# Mutating a minibinder against proline reductase

The target is proline reductase from Bacillota, possibly a single domain of it.

Target sequence: MVVTINSAPPIAHMDKDLTEARVAFITTAGIRLKSDPAFETKKGDPSFRLIPGDVDYADLTVNHDHYDTKDALEDINLVFPLDILRQFANEGRIGQVAPRHFGLMGYIPQVKKLMNKTAPAIADQLVADQVDIALLSPG

Starting binder sequence: QLSIVEIVAIAIYSALSDDDDEEAAEEDGVFILSKRPKNSPRPIAIIVMDENASEEEILSAIEEAEAFLR

Predicted structure:
């Protein structure tokens, strides 16, 4: 069944419907490529790591300061469900998995660096990638 | 009290533009922010999911973000 597009009351319109939406993940579970530097877990870490949208899960690891890091390694989809987004794109339920995703560590006392450096860098990349929806997953 | 993931969401939302009159909403355990970035023709929705979200919950979050942007 096809629903008429553009029949909703006017607001700042999304140029695409949901079946064309580009979706990115951002996680605070300490997900990163194995090849990337480890997060600083004792003092906290305001940085992020890039995760390619076509990443092999075998190339990922978890680097976090809380007790359940072992559980996240056993099922990365619990904290970074990129495979589910891939399934949705394959089924035509979203338009695309974004080319870049973002891993942060969940202990970030450096709020000024988060606000003034990290978040602007992520925001710029979301815009550059034409992301419509960013899903944030807690650690 | 805001969780770290909510703080990250707000930080990214703030960084998308200096304009604070874009739409933002918080409902029953769902935290959705949307803003048109500076120099972009369309908004970005930022939605915070619950821990260990299921496939159905992820799809529901995406559908809510799309409906919120309409």

All structures and changes in binding described here are computed, and none has been checked by experiment.

## 1. Mutant I12K, R70A

This pair is predicted to destabilize the complex greatly. Ile12, in the binder's first helix, rests against target Ala119, Ile122 and Ala123. Lysine keeps none of these contacts and the binder shifts, probably because a charge suits this nonpolar patch poorly. Binder residue 70 only grazes the target in either form.

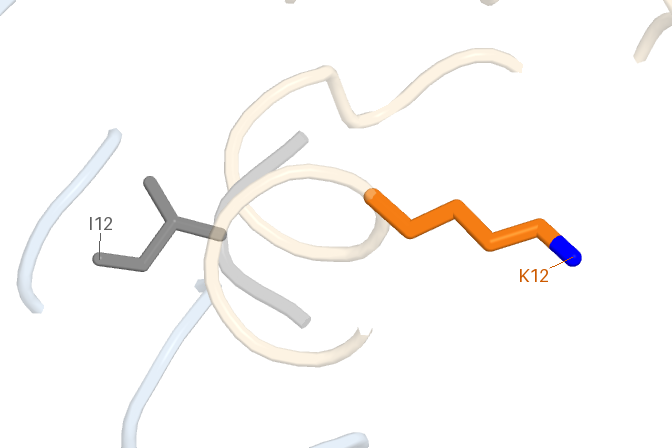
I12K, with the old binder overlaid on the new pose, the old side chain gray and the new orange; target residues, otherwise blue, are too distant to appear. Each close-up shows one of several predicted models, with close polar atoms joined by dashes; the description keeps to bonds found in a majority of the models.

## 2. Mutant I44L, I46Y

The mutant is predicted to bind far worse. Both positions lie on the binder strand that pairs with a target strand. Leu44 trades target Val127 for Val131, Asp132 and Ile133, while Tyr46 keeps target Leu136 and adds Leu126 and Ala134. Despite the added contacts, the new shapes may fit this junction poorly.

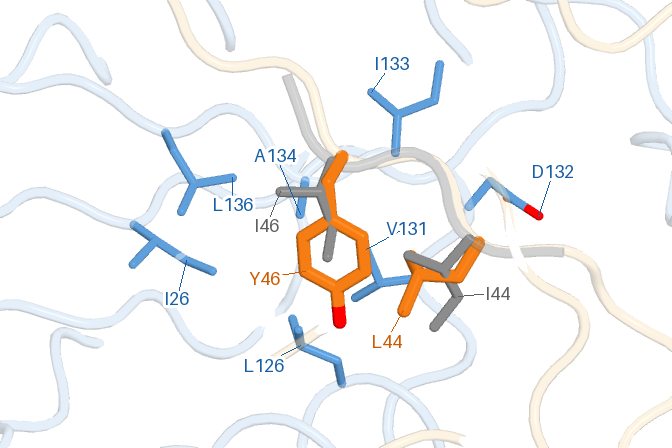
I44L and I46Y among target Leu126, Val131, Ala134 and Leu136.

## 3. Mutant A11M, L69A

These mutations are predicted to be tolerated, without gain, and are not kept. In the first helix, Met11 retains alanine's contact with target Met115 and also reaches Leu114. Near the binder's end, Ala69 gives up only glancing contacts.

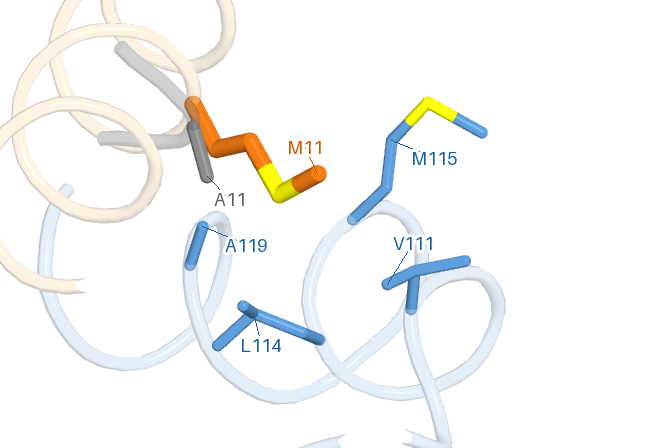
A11M beside target Leu114 and Met115.

## 4. Mutant R42V, I47H

The change is computed to be unfavorable. Binder loop residue 42 loses its salt bridge to target Asp132 and its hydrogen bond to the Gln130 backbone. On the binder strand, His47 preserves the backbone pairing but loses isoleucine's packing against target Ile133. Either site could be responsible.

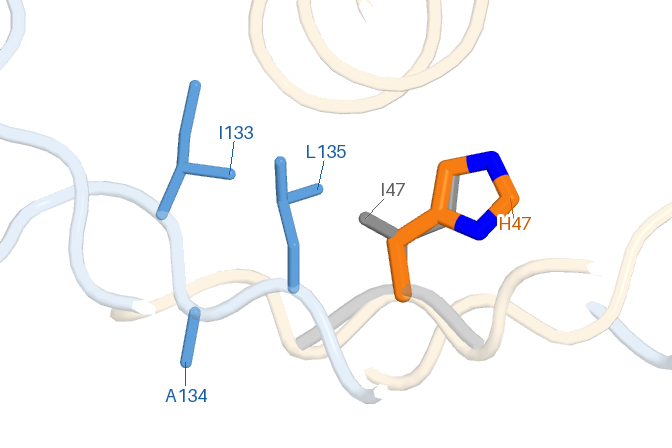
I47H beside target Ile133, Ala134 and Leu135.

## 5. Mutant D50E, L69M

Predicted binding is essentially unchanged, so the parent sequence stays. Binder loop residue 50 remains acidic and only brushes target Pro138. Met69 settles against target Met14 more closely than leucine does, with no evident benefit.

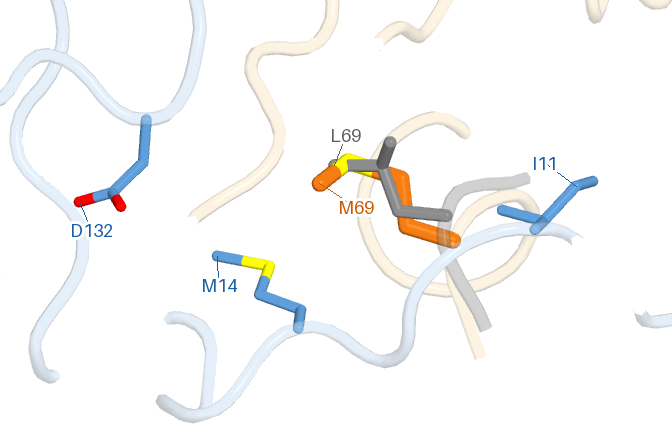
L69M near target Ile11, Met14 and Asp132.

## 6. Mutant N52D, E66K

This pair is computed to be neutral and is set aside. In the binder's second helix, Lys66 keeps glutamate's contact with target Leu18 and adds a hydrogen bond to the Arg93 backbone. Binder loop residue 52 stays peripheral. Either charge appears acceptable at position 66 in this setting.

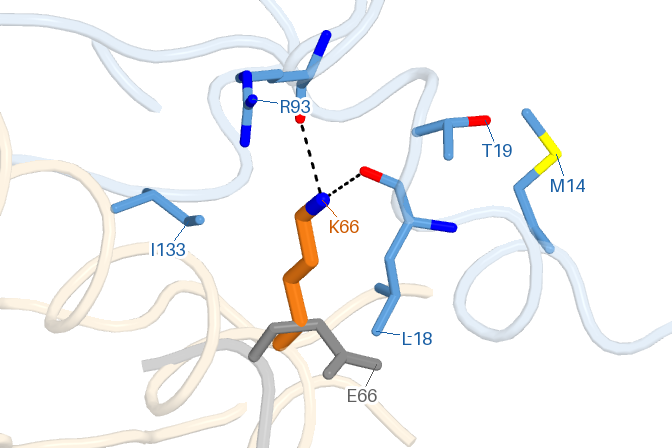
E66K near target Leu18 and Arg93.

## 7. Mutant M49F, L69F

By the model, this mutant is about as likely to bind as the parent sequence, which is retained. On the binder strand, Phe49 keeps target Leu135 but loses Phe25 and Ser137. Phe69 turns a marginal position into one lying against target Asp17, Ala21, Asp132 and Ile133. The effects may cancel, or both may be small.

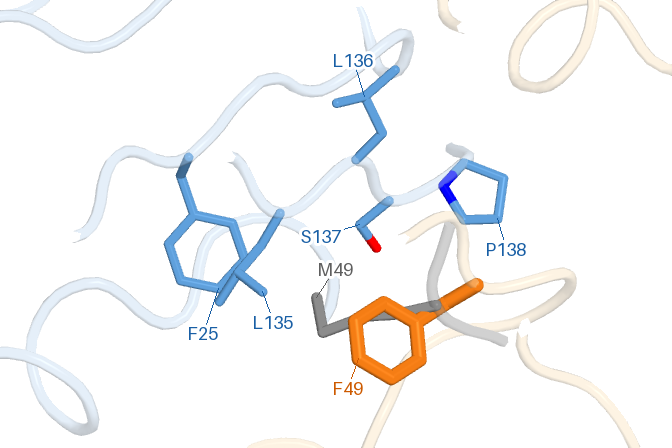
M49F near target Phe25, Leu135 and Ser137.

## 8. Mutant V5S, E55A

The two smaller side chains are predicted to be tolerated, but bring no advantage and are dropped. In the first helix, Ser5 loses valine's contact with target Leu136 and forms a hydrogen bond to Thr28, perhaps compensating. In the second, Ala55 keeps target Ile84 but gives up Phe88 and a hydrogen bond to Gln87.

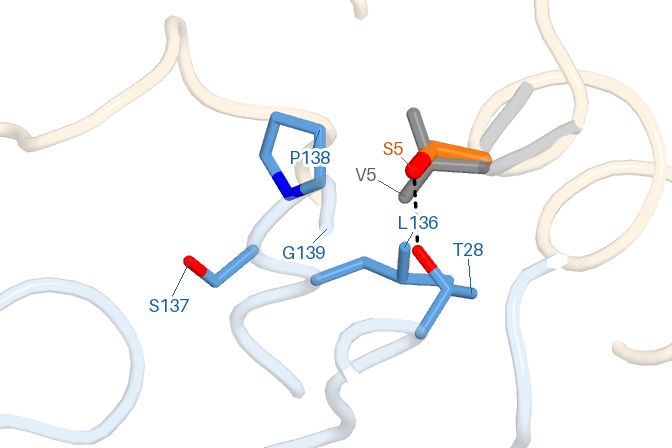
V5S beside target Thr28, Leu136 and Pro138.

## 9. Mutant L16M, V48R

This combination is predicted to be severely damaging. Binder residue 16 leaves target Ala123 for Gly106 and Ile108, suggesting a repositioned first helix. On the binder strand, Arg48 presses against target Leu136, which valine only skims. A bulky charged group may be hard to accommodate there, though neither mutation is tested alone.

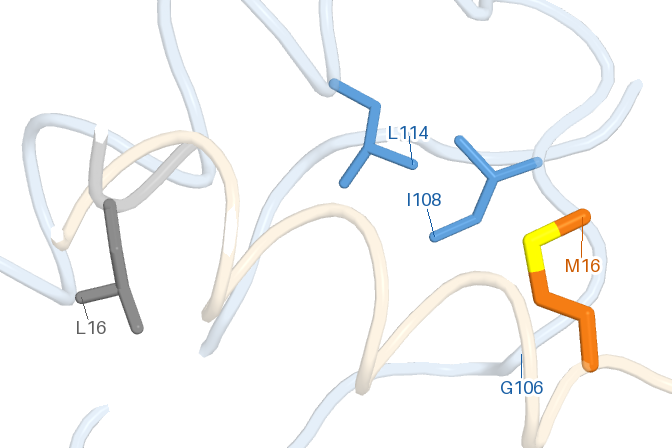
L16M with target Gly106, Ile108 and Leu114, the old binder overlaid on the new pose.

## 10. Mutant L16F, I44L

The model makes this mutant less likely to bind. Phe16 keeps target Ala123 and adds Val127, while Leu44 exchanges target Leu126 and Val127 for Val131. I44L also appears in mutant 2, hinting that isoleucine, whose branching suits strands, fits better here.

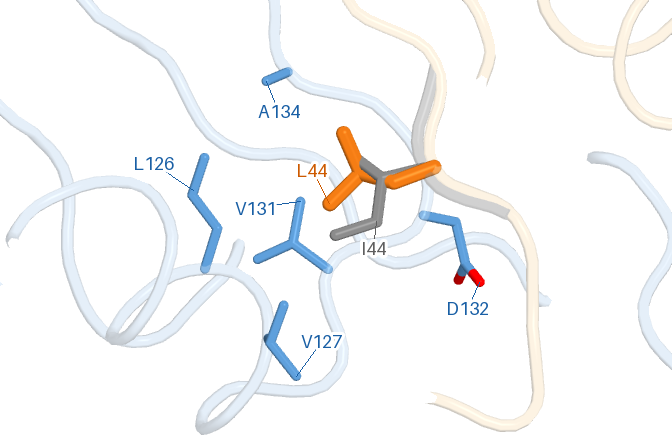
I44L near target Leu126, Val127 and Val131.

## 11. Mutant A11G, A15M

The result is computed to be strongly unfavorable. Gly11 loses most of alanine's contact with target Met115, and Met15 moves from target Ala119 toward Ala123 while keeping Pro120. Glycine may loosen the binder's first helix, and methionine may be too large where it approaches the target helix.

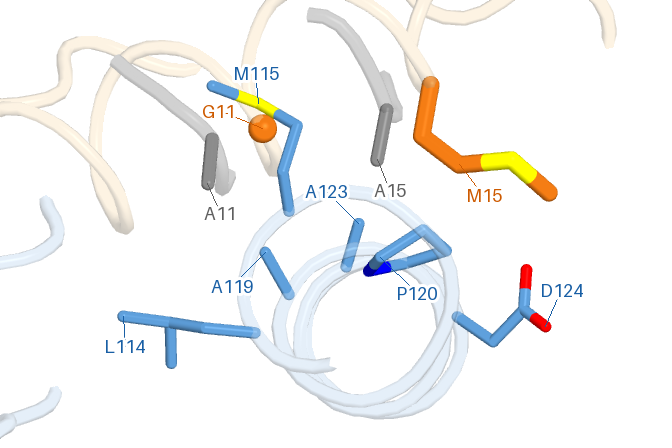
A11G and A15M facing target Met115, Ala119, Pro120 and Ala123.

## 12. Mutant I62L, R70N

These mutations are predicted to stabilize the complex, and both enter the parent sequence. In the second helix, Leu62 keeps target Leu18, Phe88 and Leu135, and trades Ile94 for Val23 and Ile133. Leucine's branching may fit this hydrophobic pocket better. Terminal Asn70, replacing a largely unengaged arginine, meets target Asp15 and hydrogen-bonds to the Lys16 backbone, so either mutation could contribute.

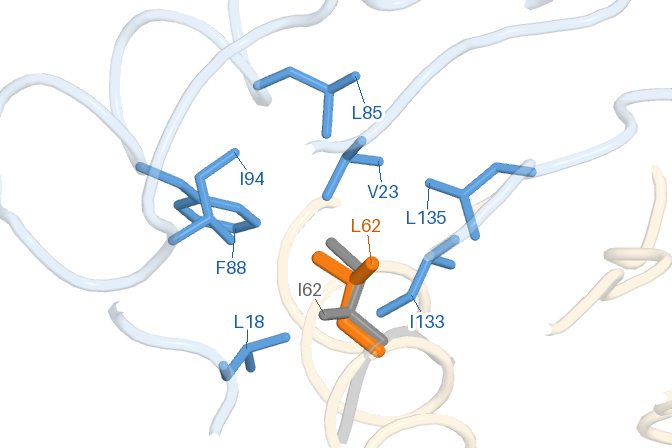
I62L among target Leu18, Val23, Phe88, Ile94 and Ile133.

## 13. Mutant D50S, L62I

This mutant is predicted to bind worse than the new parent sequence. Ile62 returns to target Ile94 and loses Val23 and Ile133, while binder residue 50 still only brushes target Pro138. With Asn70 retained, this supports a preference for leucine at 62, although D50S could share the blame.

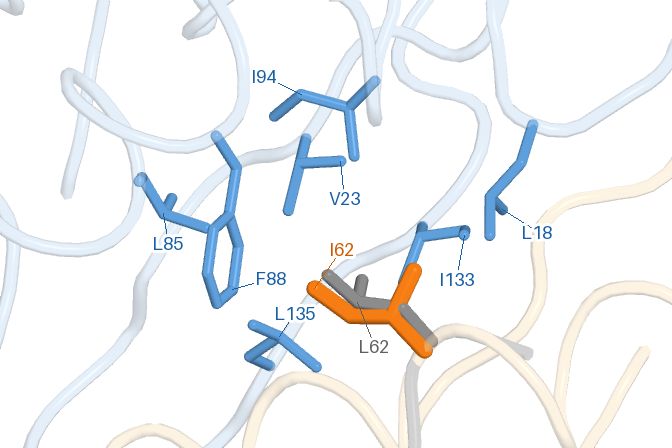
L62I among target Val23, Ile94 and Ile133.

## 14. Mutant I12R, L69M

A large destabilization of the complex is predicted. Like lysine before it, Arg12 loses target Ala119, Ile122 and Ala123, and the binder shifts. Met69 keeps target Ile133 but loses Asp132, both contacted by Leu69 in the current parent sequence. Since L69M is tolerated in mutant 5, the charge at 12 is the likelier cause.

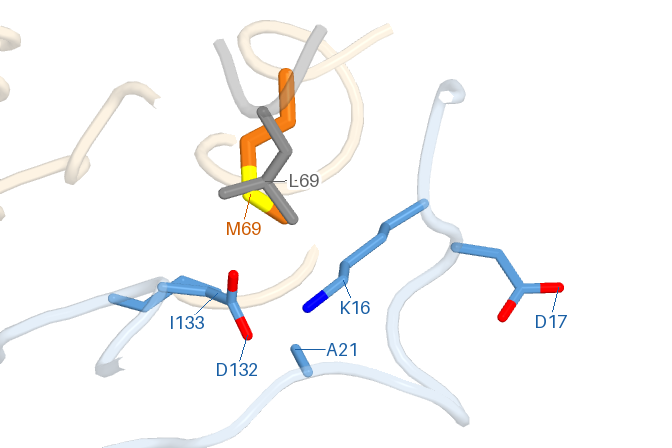
L69M near target Asp17, Asp132 and Ile133.

## 15. Mutant P43R, I58W

Together these are predicted to be damaging. In the second helix, Trp58 leaves target Ile84 and Phe88 for Phe25, Leu135 and Ser137, the very contacts that binder Met49 loses. The large ring seems to displace its neighbor. Binder loop residue 43 stays at the fringe.

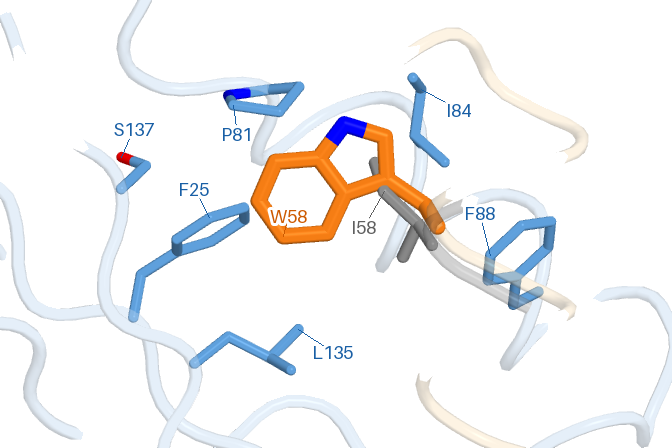
I58W among target Phe25, Pro81, Leu135 and Ser137.

## 16. Mutant I4M, Y13T

This pair is predicted to be advantageous and joins the parent sequence. In the first helix, Met4 touches target Gly106 and Ile108 just as isoleucine does, and neither tyrosine nor threonine at 13 has a lasting target contact. The contacts do not explain the gain.

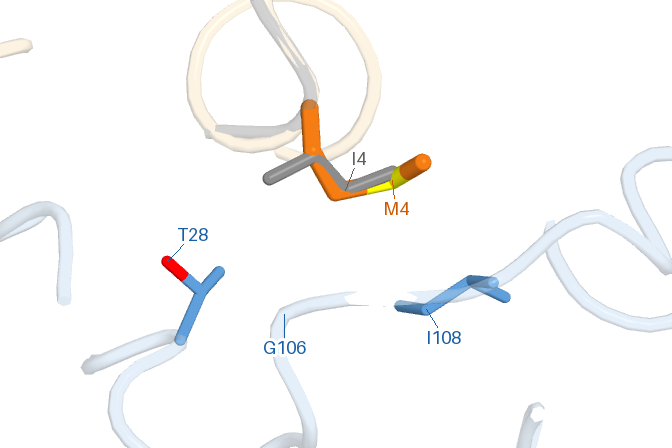
I4M beside target Thr28, Gly106 and Ile108.

## What the target wants from a binder

The best design is mutant 16, carrying I4M, Y13T, I62L and R70N. It is predicted to bind far better than the starting binder, with a confidently modelled interface.

Final binder sequence: QLSMVEIVAIAITSALSDDDDEEAAEEDGVFILSKRPKNSPRPIAIIVMDENASEEEILSALEEAEAFLN

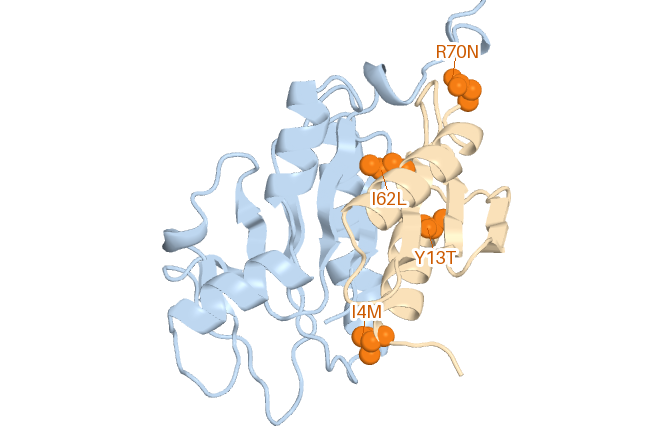
The final complex, with the target pale blue, the binder pale orange and the mutated side chains as orange spheres.

The predictions favor a paired strand flanked by two helices with hydrophobic faces. Binder Ala45, Ile47 and Met49 make backbone hydrogen bonds to target Asp132, Ala134 and Leu136, and isoleucine remains the best-supported choice at 44, 46 and 47. In the first helix, the model favors nonpolar Ile12 against target Ala119, Ile122 and Ala123, with small Ala15 nearby. In the second, it favors Leu62 in the pocket around target Val23 and Phe88, and moderately sized Ile58. Binder Met4, Thr13 and Asn70 belong to favorable pairs, but their separate contributions are unknown.

The predictions argue most consistently against a positive charge at binder position 12. More tentatively, because the mutations come in pairs, they disfavor glycine at 11, bulkier residues at 15, 46, 48 and 58, and replacing Leu16 or Arg42. Position 69 accepts varied nonpolar side chains, and added contacts there bring no evident gain in predicted binding.